A tyrosine on a target helix, with acidic side chains on either side of it, gives this site its character: a flat aromatic surface set among negative charges. The target is a Nudix hydrolase domain-containing protein from Saprospira. Nudix hydrolases typically cleave nucleoside diphosphates linked to another chemical group.

Target sequence: MTSFHLGVGAIICSSDQQLFFVQQKDETYPLPQWRLALSVWGGAVEAEDESPEIALYRELQEELRWQPEQPPIFIGQFKIKSVQEFELCLFKIILPKEELEQLAQQPVYEGYGRLLDAESLQKYSWVWDLGTVIYQEIIEKGPKG

Starting binder, a 63-residue minibinder: SKEEQLEILIETFLEQAQELYKERSEVRAKVSPEEFEKLQEIFTQKFNKIMENYRETRKKIKQ

Structure prediction before any mutation:
């Protein structure tokens, strides 16, 4: 975890961005300062991943046993400056609200699944201090972004 | 070259995933929500096969 150069992550949301489905780290998360903090669905790009998209599809399968019906939208690659520095390839996955609510009712295989509105997302700490990037690049820009 | 083969591998994976996503969407439009939920495991198995083929092909390229 602490020695990877590149990560991938996805925000899953409704097309109008009224609802977001995000991970909340559980009480056993190795970094105590970020237990119960929010995160994107994703993880480190591994040596076997020949592109960020492959890494994202792998992580979605591992964490959600689920895949989107439409390709994830690539938002950008951002340098994250937190307790460590790394780069994040950030994606947005858009679902109809009904599908998003159905997904949120399914088991998750890492952390807790949380279905939250944009205001609620800002009330939590985010792993790696990602809250700033998520706000600036997804929430503030809105559905057209 | 190995670089060219890896580019084809990535493109093949993405194409196969897009075809699977399209198939899933078409089936969802044709069946009830209850029937579609029963089919979810089939689509999971198909995605896992795409990933397995990717890993096997990558290993051959890297040999």
């Amino acid at each position: 975890m602490t020695s990877f150069h590149l990560g991938v992550g996805a925000i899953i949301c409704s097309s109008d961005q009224q609802l977001f489905f995000v991970q909340q780290k559980d009480e056993t998360y190795p970094l105590p300062q970020w237990r119960l903090a929010l995160s994107v669905w994703g993880g480190a790009v591994e040596a076997e991943d020949e592109s960020p998209e492959i890494a994202l599809y792998r992580e979605l399968q591992e964490e959600l046993r689920w895949q989107p019906e439409q390709p994830p939208i690539f938002i950008g690659q951002f340098k994250i400056k937190s307790v460590q520095e790394f780069e994040l390839c950030l994606f947005k996955i858009i679902l109809p609200k009904e599908e998003l609510e159905q997904l949120a009712q399914q088991p998750v295989y890492e952390g807790y699944g949380r279905l939250l509105d944009a205001e609620s997302l800002q009330k939590y700490s985010w792993v790696w201090d990602l809250g700033t990037v998520i706000y600036q690049e997804i929430i503030e820009k809105g559905p057209k972004g | 070259s190995k670089e060219e083969q890896l580019e084809i591998l990535i493109e093949t994976f993405l194409e196969q995933a897009q075809e699977l996503y399209k198939e899933r969407s078409e089936v969802r439009a044709k069946v009830s929500p209850e029937e579609f939920e029963k089919l979810q495991e089939i689509f999971t198995q198909k995605f896992n096969k795409i990933m397995e083929n990717y890993r096997e092909t990558r290993k051959k390229i890297k040999q």

The tyrosine is Y57. Around it on the target helices lie E53, I54, R58 and Q61, with E99 and Q102 further off; loops contribute E48, E50 and the stretch from R65 to P71. The starting binder covers this surface with two helices. On helix 1, L6, I10, F13 and L14 supply greasy contacts, while R24 and R28 face the target's glutamates. On helix 2, F47 and M51 sit beside the target helix, and Y54, R58 and K62 gather around E48 and E50.

Every structure and outcome here is computed by a structure prediction model; none has been tested by experiment. Each variant is compared with the working design, the best one so far.

## Variant 1: position 28

The binder is altered by R28→Y. Its predicted grip on the target is thereby greatly loosened, and the working design stays unchanged. R28, on helix 1, forms salt bridges with the target's E69 and E99 and a hydrogen bond to its Q102. With Y28 the model finds no reliable placement for the binder. A likely reason is that tyrosine carries no positive charge to offer the two glutamates.

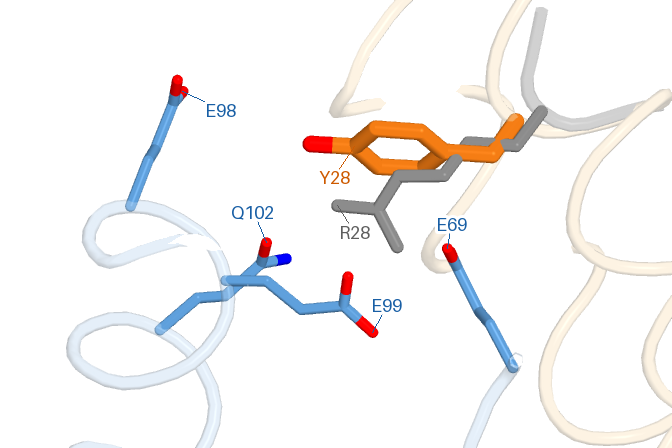
Close-up of R28→Y, with the old side chain in gray, the new one in orange and the target's E69, E98, E99 and Q102 in blue. In every panel, a dashed line is a polar contact in that particular model; the discussion ignores those that don't recur across predictions.

## Variant 2: positions 6 and 58

Variant L6→T with R58→T: predicted affinity loss, and a large one. The working design is kept. L6, near the start of helix 1, rests against the target's E50. R58, late in helix 2, forms a salt bridge with E50 and hydrogen bonds to the backbone of A47 and E48. The double variant has no dependable docked position. Threonine cannot replace arginine's charge, which may matter here, but the two substitutions are not separated.

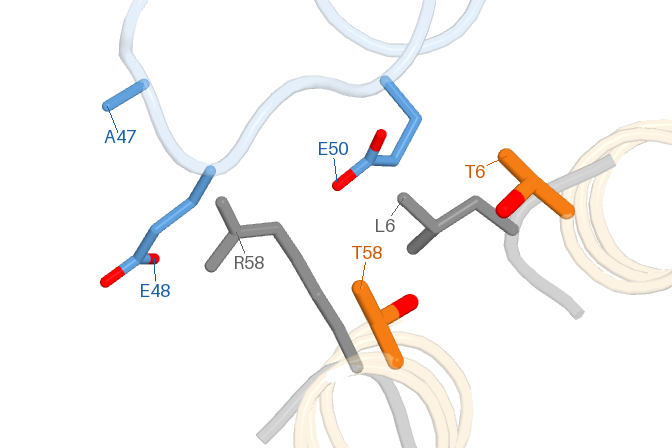
Close-up of L6→T and R58→T, with the target's A47, E48 and E50.

## Variant 3: positions 13 and 58

Affinity annotation (F13→M, R58→N): a steep predicted decline from the working design, which is retained. F13, on helix 1, lies against the target's I54 and Y57; R58 again holds E50 and the backbone of A47 and E48. No trustworthy pose emerges for the pair. Methionine is greasy but not aromatic, and asparagine is polar but uncharged, so either change could plausibly weaken the interface. The result does not say which does.

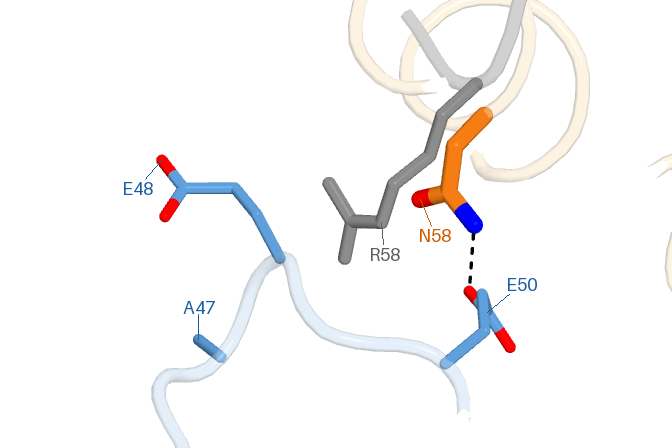
Close-up of R58→N, with the target's A47, E48 and E50.

## Variant 4: positions 13 and 28

The binder is altered by F13→A and R28→H. Its predicted grip is thereby greatly loosened, so neither substitution is carried forward. Alanine leaves little side chain to cover the target's I54 and Y57, and histidine is a weaker source of positive charge than arginine beside E69 and E99. Both are plausible contributors to the failure to find a settled pose, though their shares cannot be told apart.

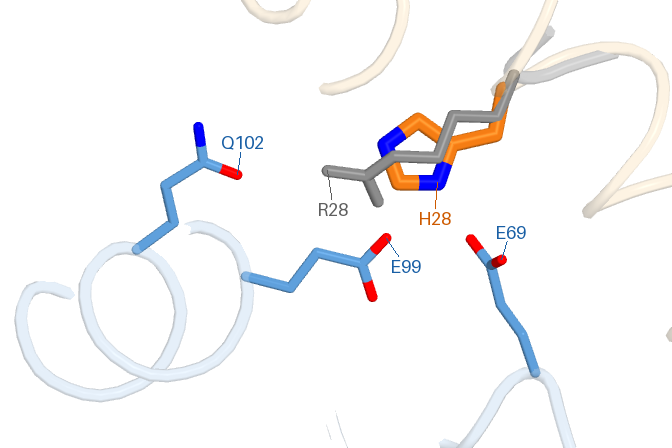
Close-up of R28→H, the variant laid onto the earlier design's pose, with the target's E69, E99 and Q102.

## Variant 5: position 24

Variant R24→K: predicted affinity gain, and K24 enters the working design. R24, on helix 1, forms a salt bridge with the target's E69. K24 instead hydrogen-bonds to Q67, both to its side chain and to its backbone, while still lying against E69. Nearby, R28 gains contact with E69; at the far end of the interface, K62 loses its salt bridge with E50. Lysine keeps the positive charge, and its added polar contacts with Q67 may account for the gain.

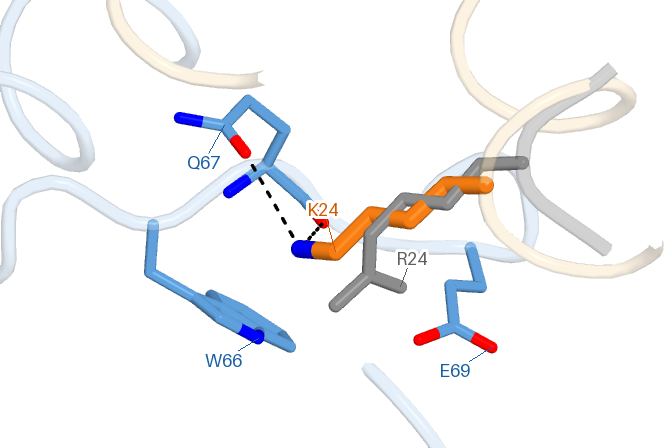
Close-up of R24→K, with the target's W66, Q67 and E69.

## Variant 6: position 55

Affinity annotation (R55→K): a predicted decline from the working design, which stands. R55, on helix 2, makes only marginal contact with the target's R58, and K55 makes no lasting contact at all. The charge is the same before and after, and so little contact is lost that the interface does not really explain the result.

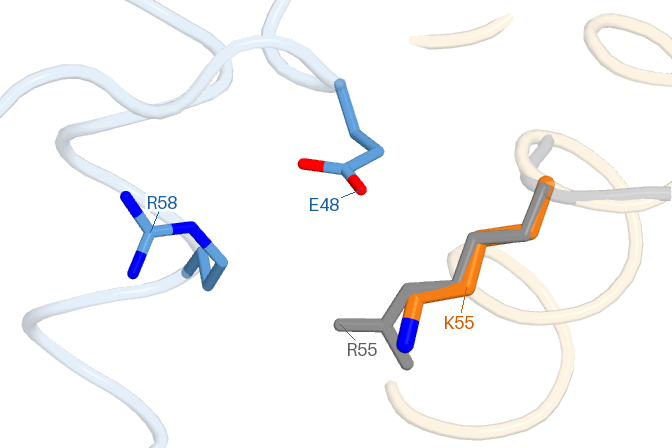
Close-up of R55→K, with the target's E48 and R58.

## Variant 7: positions 43 and 47

The binder is altered by F43→N and F47→H. Its predicted grip is thereby greatly loosened, and both phenylalanines stay. F47, on helix 2, covers the target's Y57, Q61 and Q67; F43, on the same helix, only grazes Q67. The variant cannot be docked with any certainty. Both replacements are more polar than phenylalanine, which may suit this partly aromatic surface poorly, but the effect cannot be assigned to one position.

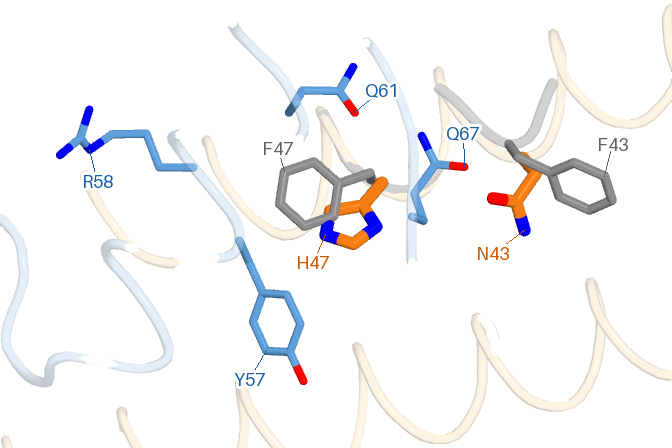
Close-up of F43→N and F47→H, the variant laid onto the earlier design's pose, with the target's Y57, R58, Q61 and Q67.

## Variant 8: positions 21 and 52

Variant Y21→G with E52→D: predicted affinity gain, and a large one. Both substitutions join the working design. Y21, on helix 1, hydrogen-bonds to the target's Y57 and also covers P68, E69 and P71. G21 leaves only slight contact with Q67 and E69. In exchange, the binder's Q18 hydrogen-bonds to Y57 and lies against it, and L14 reaches E53. K24 and R28 lose some contact around Q67 and E69.

Removing the large ring may give neighboring side chains room to approach Y57. Position 52, on helix 2, has no steady target contact before or after, but the pair was tried only together, so the gain belongs to both.

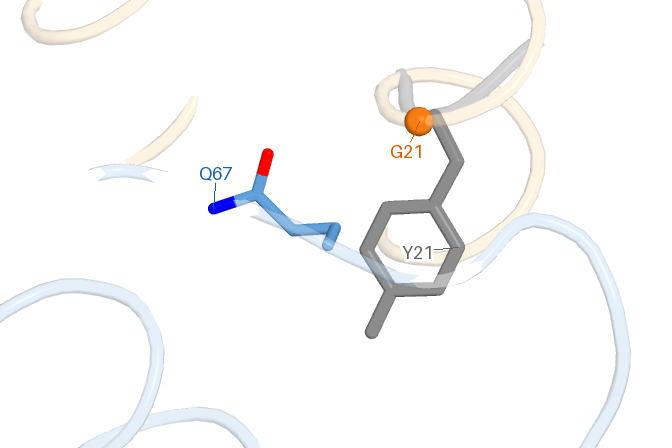
Close-up of Y21→G, the old binder laid onto the new pose, with the target's Q67.

## Variant 9: positions 18 and 22

Affinity annotation (Q18→K, K22→Y): a steep predicted decline from the working design, which is retained. On helix 1, Q18 hydrogen-bonds to the target's Y57 and touches E69 and P71, while K22 lies along E69. The double variant yields no convincing pose. Tyrosine at 22 gives up a positive charge beside a glutamate, a possible reason, though this pairing cannot isolate it.

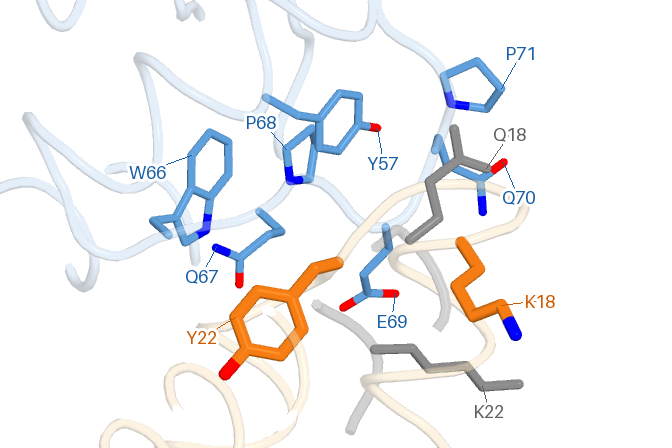
Close-up of Q18→K and K22→Y, the variant laid onto the earlier design's pose, with target residues including Y57, Q67, E69 and P71.

## Variant 10: position 62

The binder is altered by K62→S. Its predicted grip on the target is thereby loosened, and K62 remains. This lysine, near the end of helix 2, forms a salt bridge with the target's E50; S62 makes no steady contact. L6 and I10 also lose their contact with E50, while F47 and M51 gain contact with the target helix. Serine is short and uncharged, so the lost attraction to E50 is a reasonable explanation.

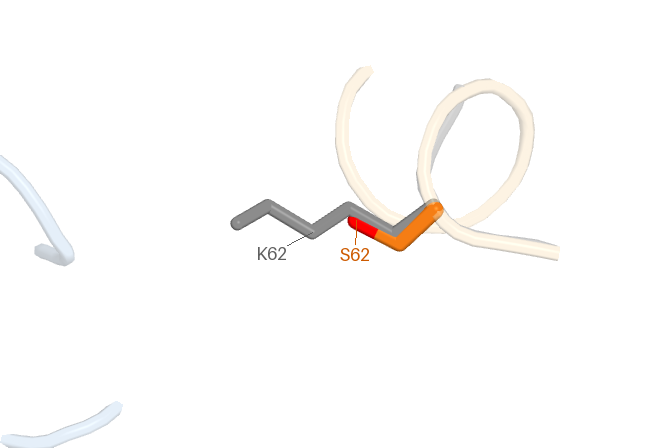
Close-up of K62→S, the old binder laid onto the new pose, with no target residue close enough to be drawn.

## Variant 11: position 55, revisited

Variant R55→K: predicted affinity parity. The substitution is not adopted. It is the same change as in variant 6, now made in a design that carries K24, G21 and D52. Here R55 has a salt bridge with the target's E48, and K55 keeps it while losing some packing; Y54 gains contact with E50. The retained charge fits the neutral result, though it does not explain why the earlier attempt fared worse.

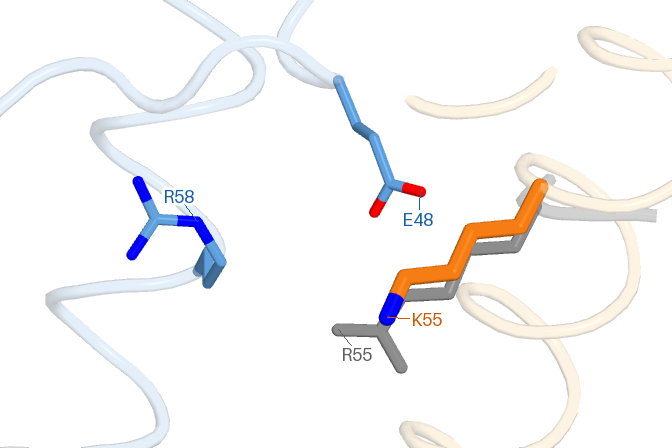
Close-up of R55→K in the later design, with the target's E48 and R58.

## Variant 12: positions 20 and 37

Affinity annotation (L20→E, E37→D): a steep predicted decline from the working design, which stands. L20, on helix 1, has slight contact with the target's Q67, and E37, on helix 2, has slight contact with P107. No stable docking solution appears for the pair. Position 37 keeps its negative charge, whereas position 20 exchanges a greasy side chain for a negative one near an acidic surface. That may be the costlier change, but the pair does not prove it.

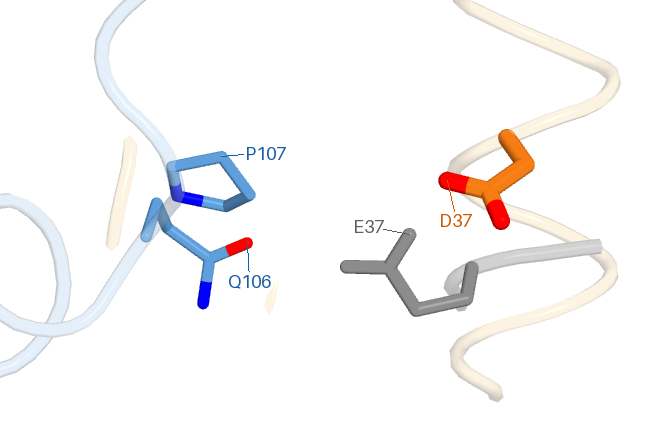
Close-up of E37→D, the variant laid onto the earlier design's pose, with the target's Q106 and P107.

## Variant 13: positions 1 and 25

The binder is altered by S1→N and S25→R. Its predicted grip on the target is thereby tightened, and both substitutions are carried forward. S25, on helix 1, has a hydrogen bond to the target's E69. R25 forms salt bridges with both E69 and E99 and lies against each. Position 1, in the leading loop, has no steady contact in either form. A positive charge facing two glutamates plausibly helps, although the two substitutions were never tested apart.

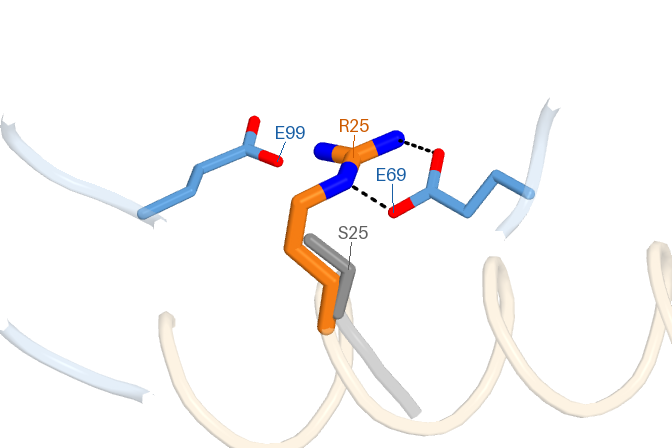
Close-up of S25→R, with the target's E69 and E99.

## Variant 14: positions 13 and 21

Variant F13→I with G21→Y: predicted affinity loss, and a large one. The working design is unchanged. F13 covers the target's I54 and Y57, while G21 lies loosely near Q67 and E69. The model cannot place this variant reliably. Isoleucine is greasy but lacks the aromatic ring, and tyrosine restores bulk at position 21. Either could contribute, and the contacts cannot divide the blame.

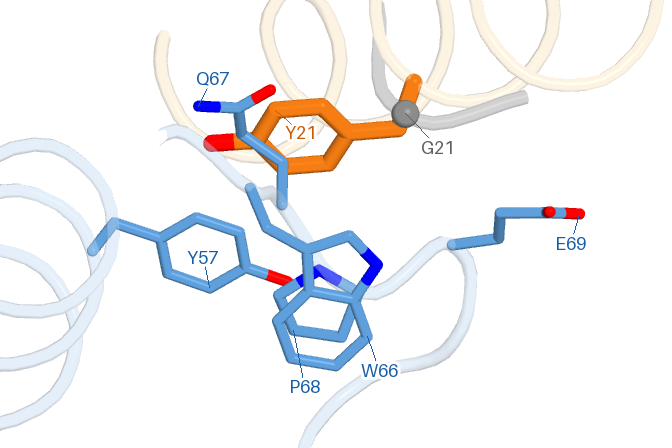
Close-up of G21→Y, the variant laid onto the earlier design's pose, with the target's Y57, W66, Q67, P68 and E69.

## Variant 15: positions 17 and 18

Affinity annotation (A17→L, Q18→F): a steep predicted decline from the working design, which is kept. A17 and Q18 are neighbors on helix 1, and both touch the target's Y57; Q18 also hydrogen-bonds to it and reaches E69 and P71. With the larger, greasier pair, no pose can be relied on. Added bulk close to Y57 may be hard to accommodate, but the two positions are not resolved.

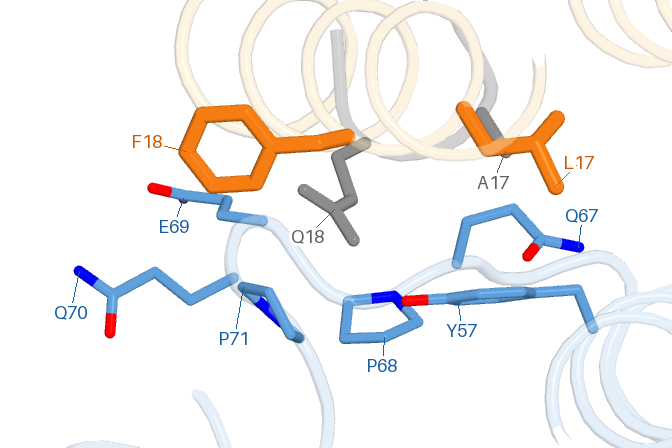
Close-up of A17→L and Q18→F, with target residues including Y57, Q67, E69 and P71.

## Variant 16: positions 13 and 47

The binder is altered by F13→M and F47→R. Its predicted grip is thereby greatly loosened, and both phenylalanines remain. The binder also settles in a different pose. M13 has no steady contact, where F13 had covered the target's I54 and Y57. R47 leaves Q61 and Q67 and forms a salt bridge with E50. One new charge pair apparently does not make up for losing two aromatic contacts, although the shifted pose makes a residue-by-residue account uncertain.

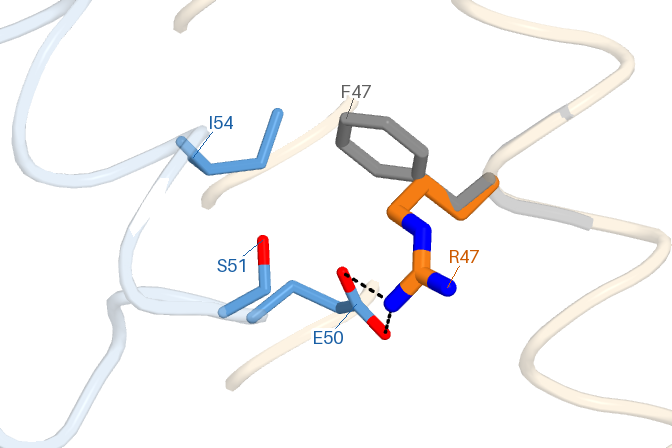
Close-up of F47→R, the old binder laid onto the new pose, with the target's E50, S51 and I54.

## Variant 17: position 22

Variant K22→Y: predicted affinity loss, and a large one. K22 stays in the working design. This is one half of variant 9, now alone, and it is enough by itself to leave the model without a firm pose. K22 lies along the target's E69. Losing its positive charge there is the simplest explanation.

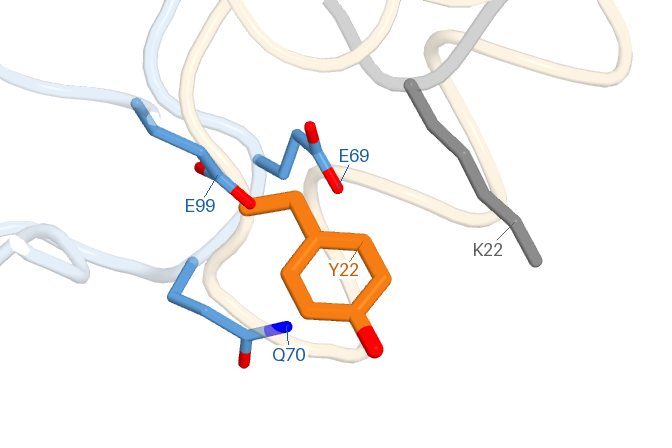
Close-up of K22→Y, the variant laid onto the earlier design's pose, with the target's E69, Q70 and E99.

## Variant 18: position 21

Affinity annotation (G21→W): a predicted decline from the working design, which keeps G21. W21 gains broad contact with the target's Y57 and the loop from P68 to P72. K24 and R28 also gain contacts around Q67 and E69. Yet Q18 loses its hydrogen bond to Y57, A17 loses contact with Y57, and L14 loses contact with E53. The large ring may displace these neighbors, at a cost that its own contacts do not repay.

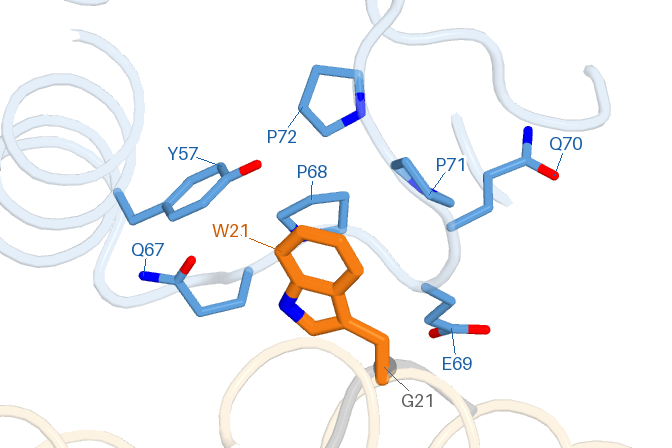
Close-up of G21→W, the old binder laid onto the new pose, with target residues including Y57, Q67, E69 and P71.

## Variant 19: positions 10 and 18

The binder is altered by I10→V and Q18→E. Its predicted grip on the target is thereby kept about as it was, and neither substitution is adopted. V10, on helix 1, still touches the target's E50 and I54 but loses S51. E18 keeps P71 but loses Y57 and E69. Elsewhere, L20 and K24 gain contact with Q67, while K22 loses E69. These gains and losses may roughly offset one another.

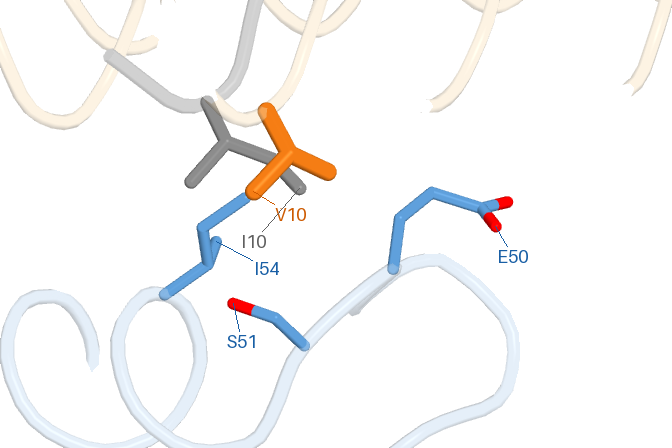
Close-up of I10→V, with the target's E50, S51 and I54.

## The final design

The best design overall is the one reached at variant 13. It differs from the start by S1→N, Y21→G, R24→K, S25→R and E52→D, and is predicted to bind far better than the starting binder.

Final binder: NKEEQLEILIETFLEQAQELGKEKREVRAKVSPEEFEKLQEIFTQKFNKIMDNYRETRKKIKQ

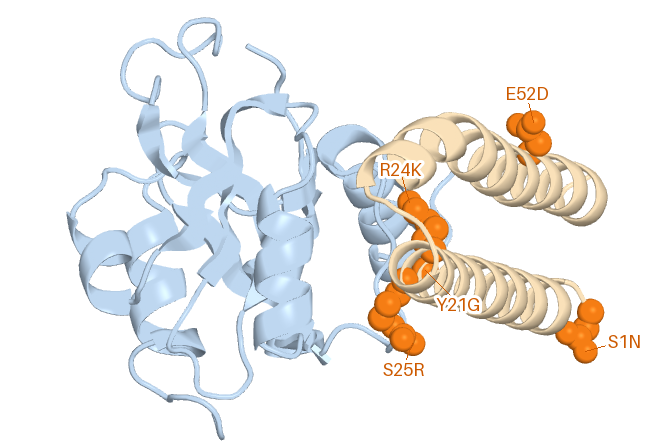
The whole final complex, with the target in pale blue, the binder in pale orange and the side chains that differ from the start as orange spheres.

## What this target wants from a binder

The predictions favor a greasy, aromatic center ringed by positive charge. F13 covers the target's I54 and Y57, and F47 covers Q61 and Q67. Every replacement tried at either position came with a large predicted loss, but always alongside another substitution, so the case for phenylalanine is strong rather than proven.

Around that center, the target's E48, E50, E69 and E99 call for lysine or arginine. The clearest evidence comes from single substitutions: R28→Y, K22→Y and K62→S all lower predicted affinity. R58 appears to matter as well, though it was changed only in pairs. The choice between lysine and arginine depends on position: lysine is favored at 24, while at 55 it was worse in one design and neutral in a later one. Arginine at 25 arrived with a gain, shared with S1→N.

Position 21 favors something small. Glycine came in with a large gain, shared with E52→D, and tryptophan alone reversed part of the progress despite touching more of the target. Contact count is therefore a poor guide if a bulky residue pushes its neighbors off Y57. Position 18 is less settled: lysine and phenylalanine appeared in failing pairs, yet glutamate was tolerated alongside I10→V, so the glutamine's hydrogen bond to Y57 may not be essential.

The things to avoid are uncharged replacements for the lysines and arginines that face glutamates, large rings at position 21 and, more tentatively, new negative charge at position 20.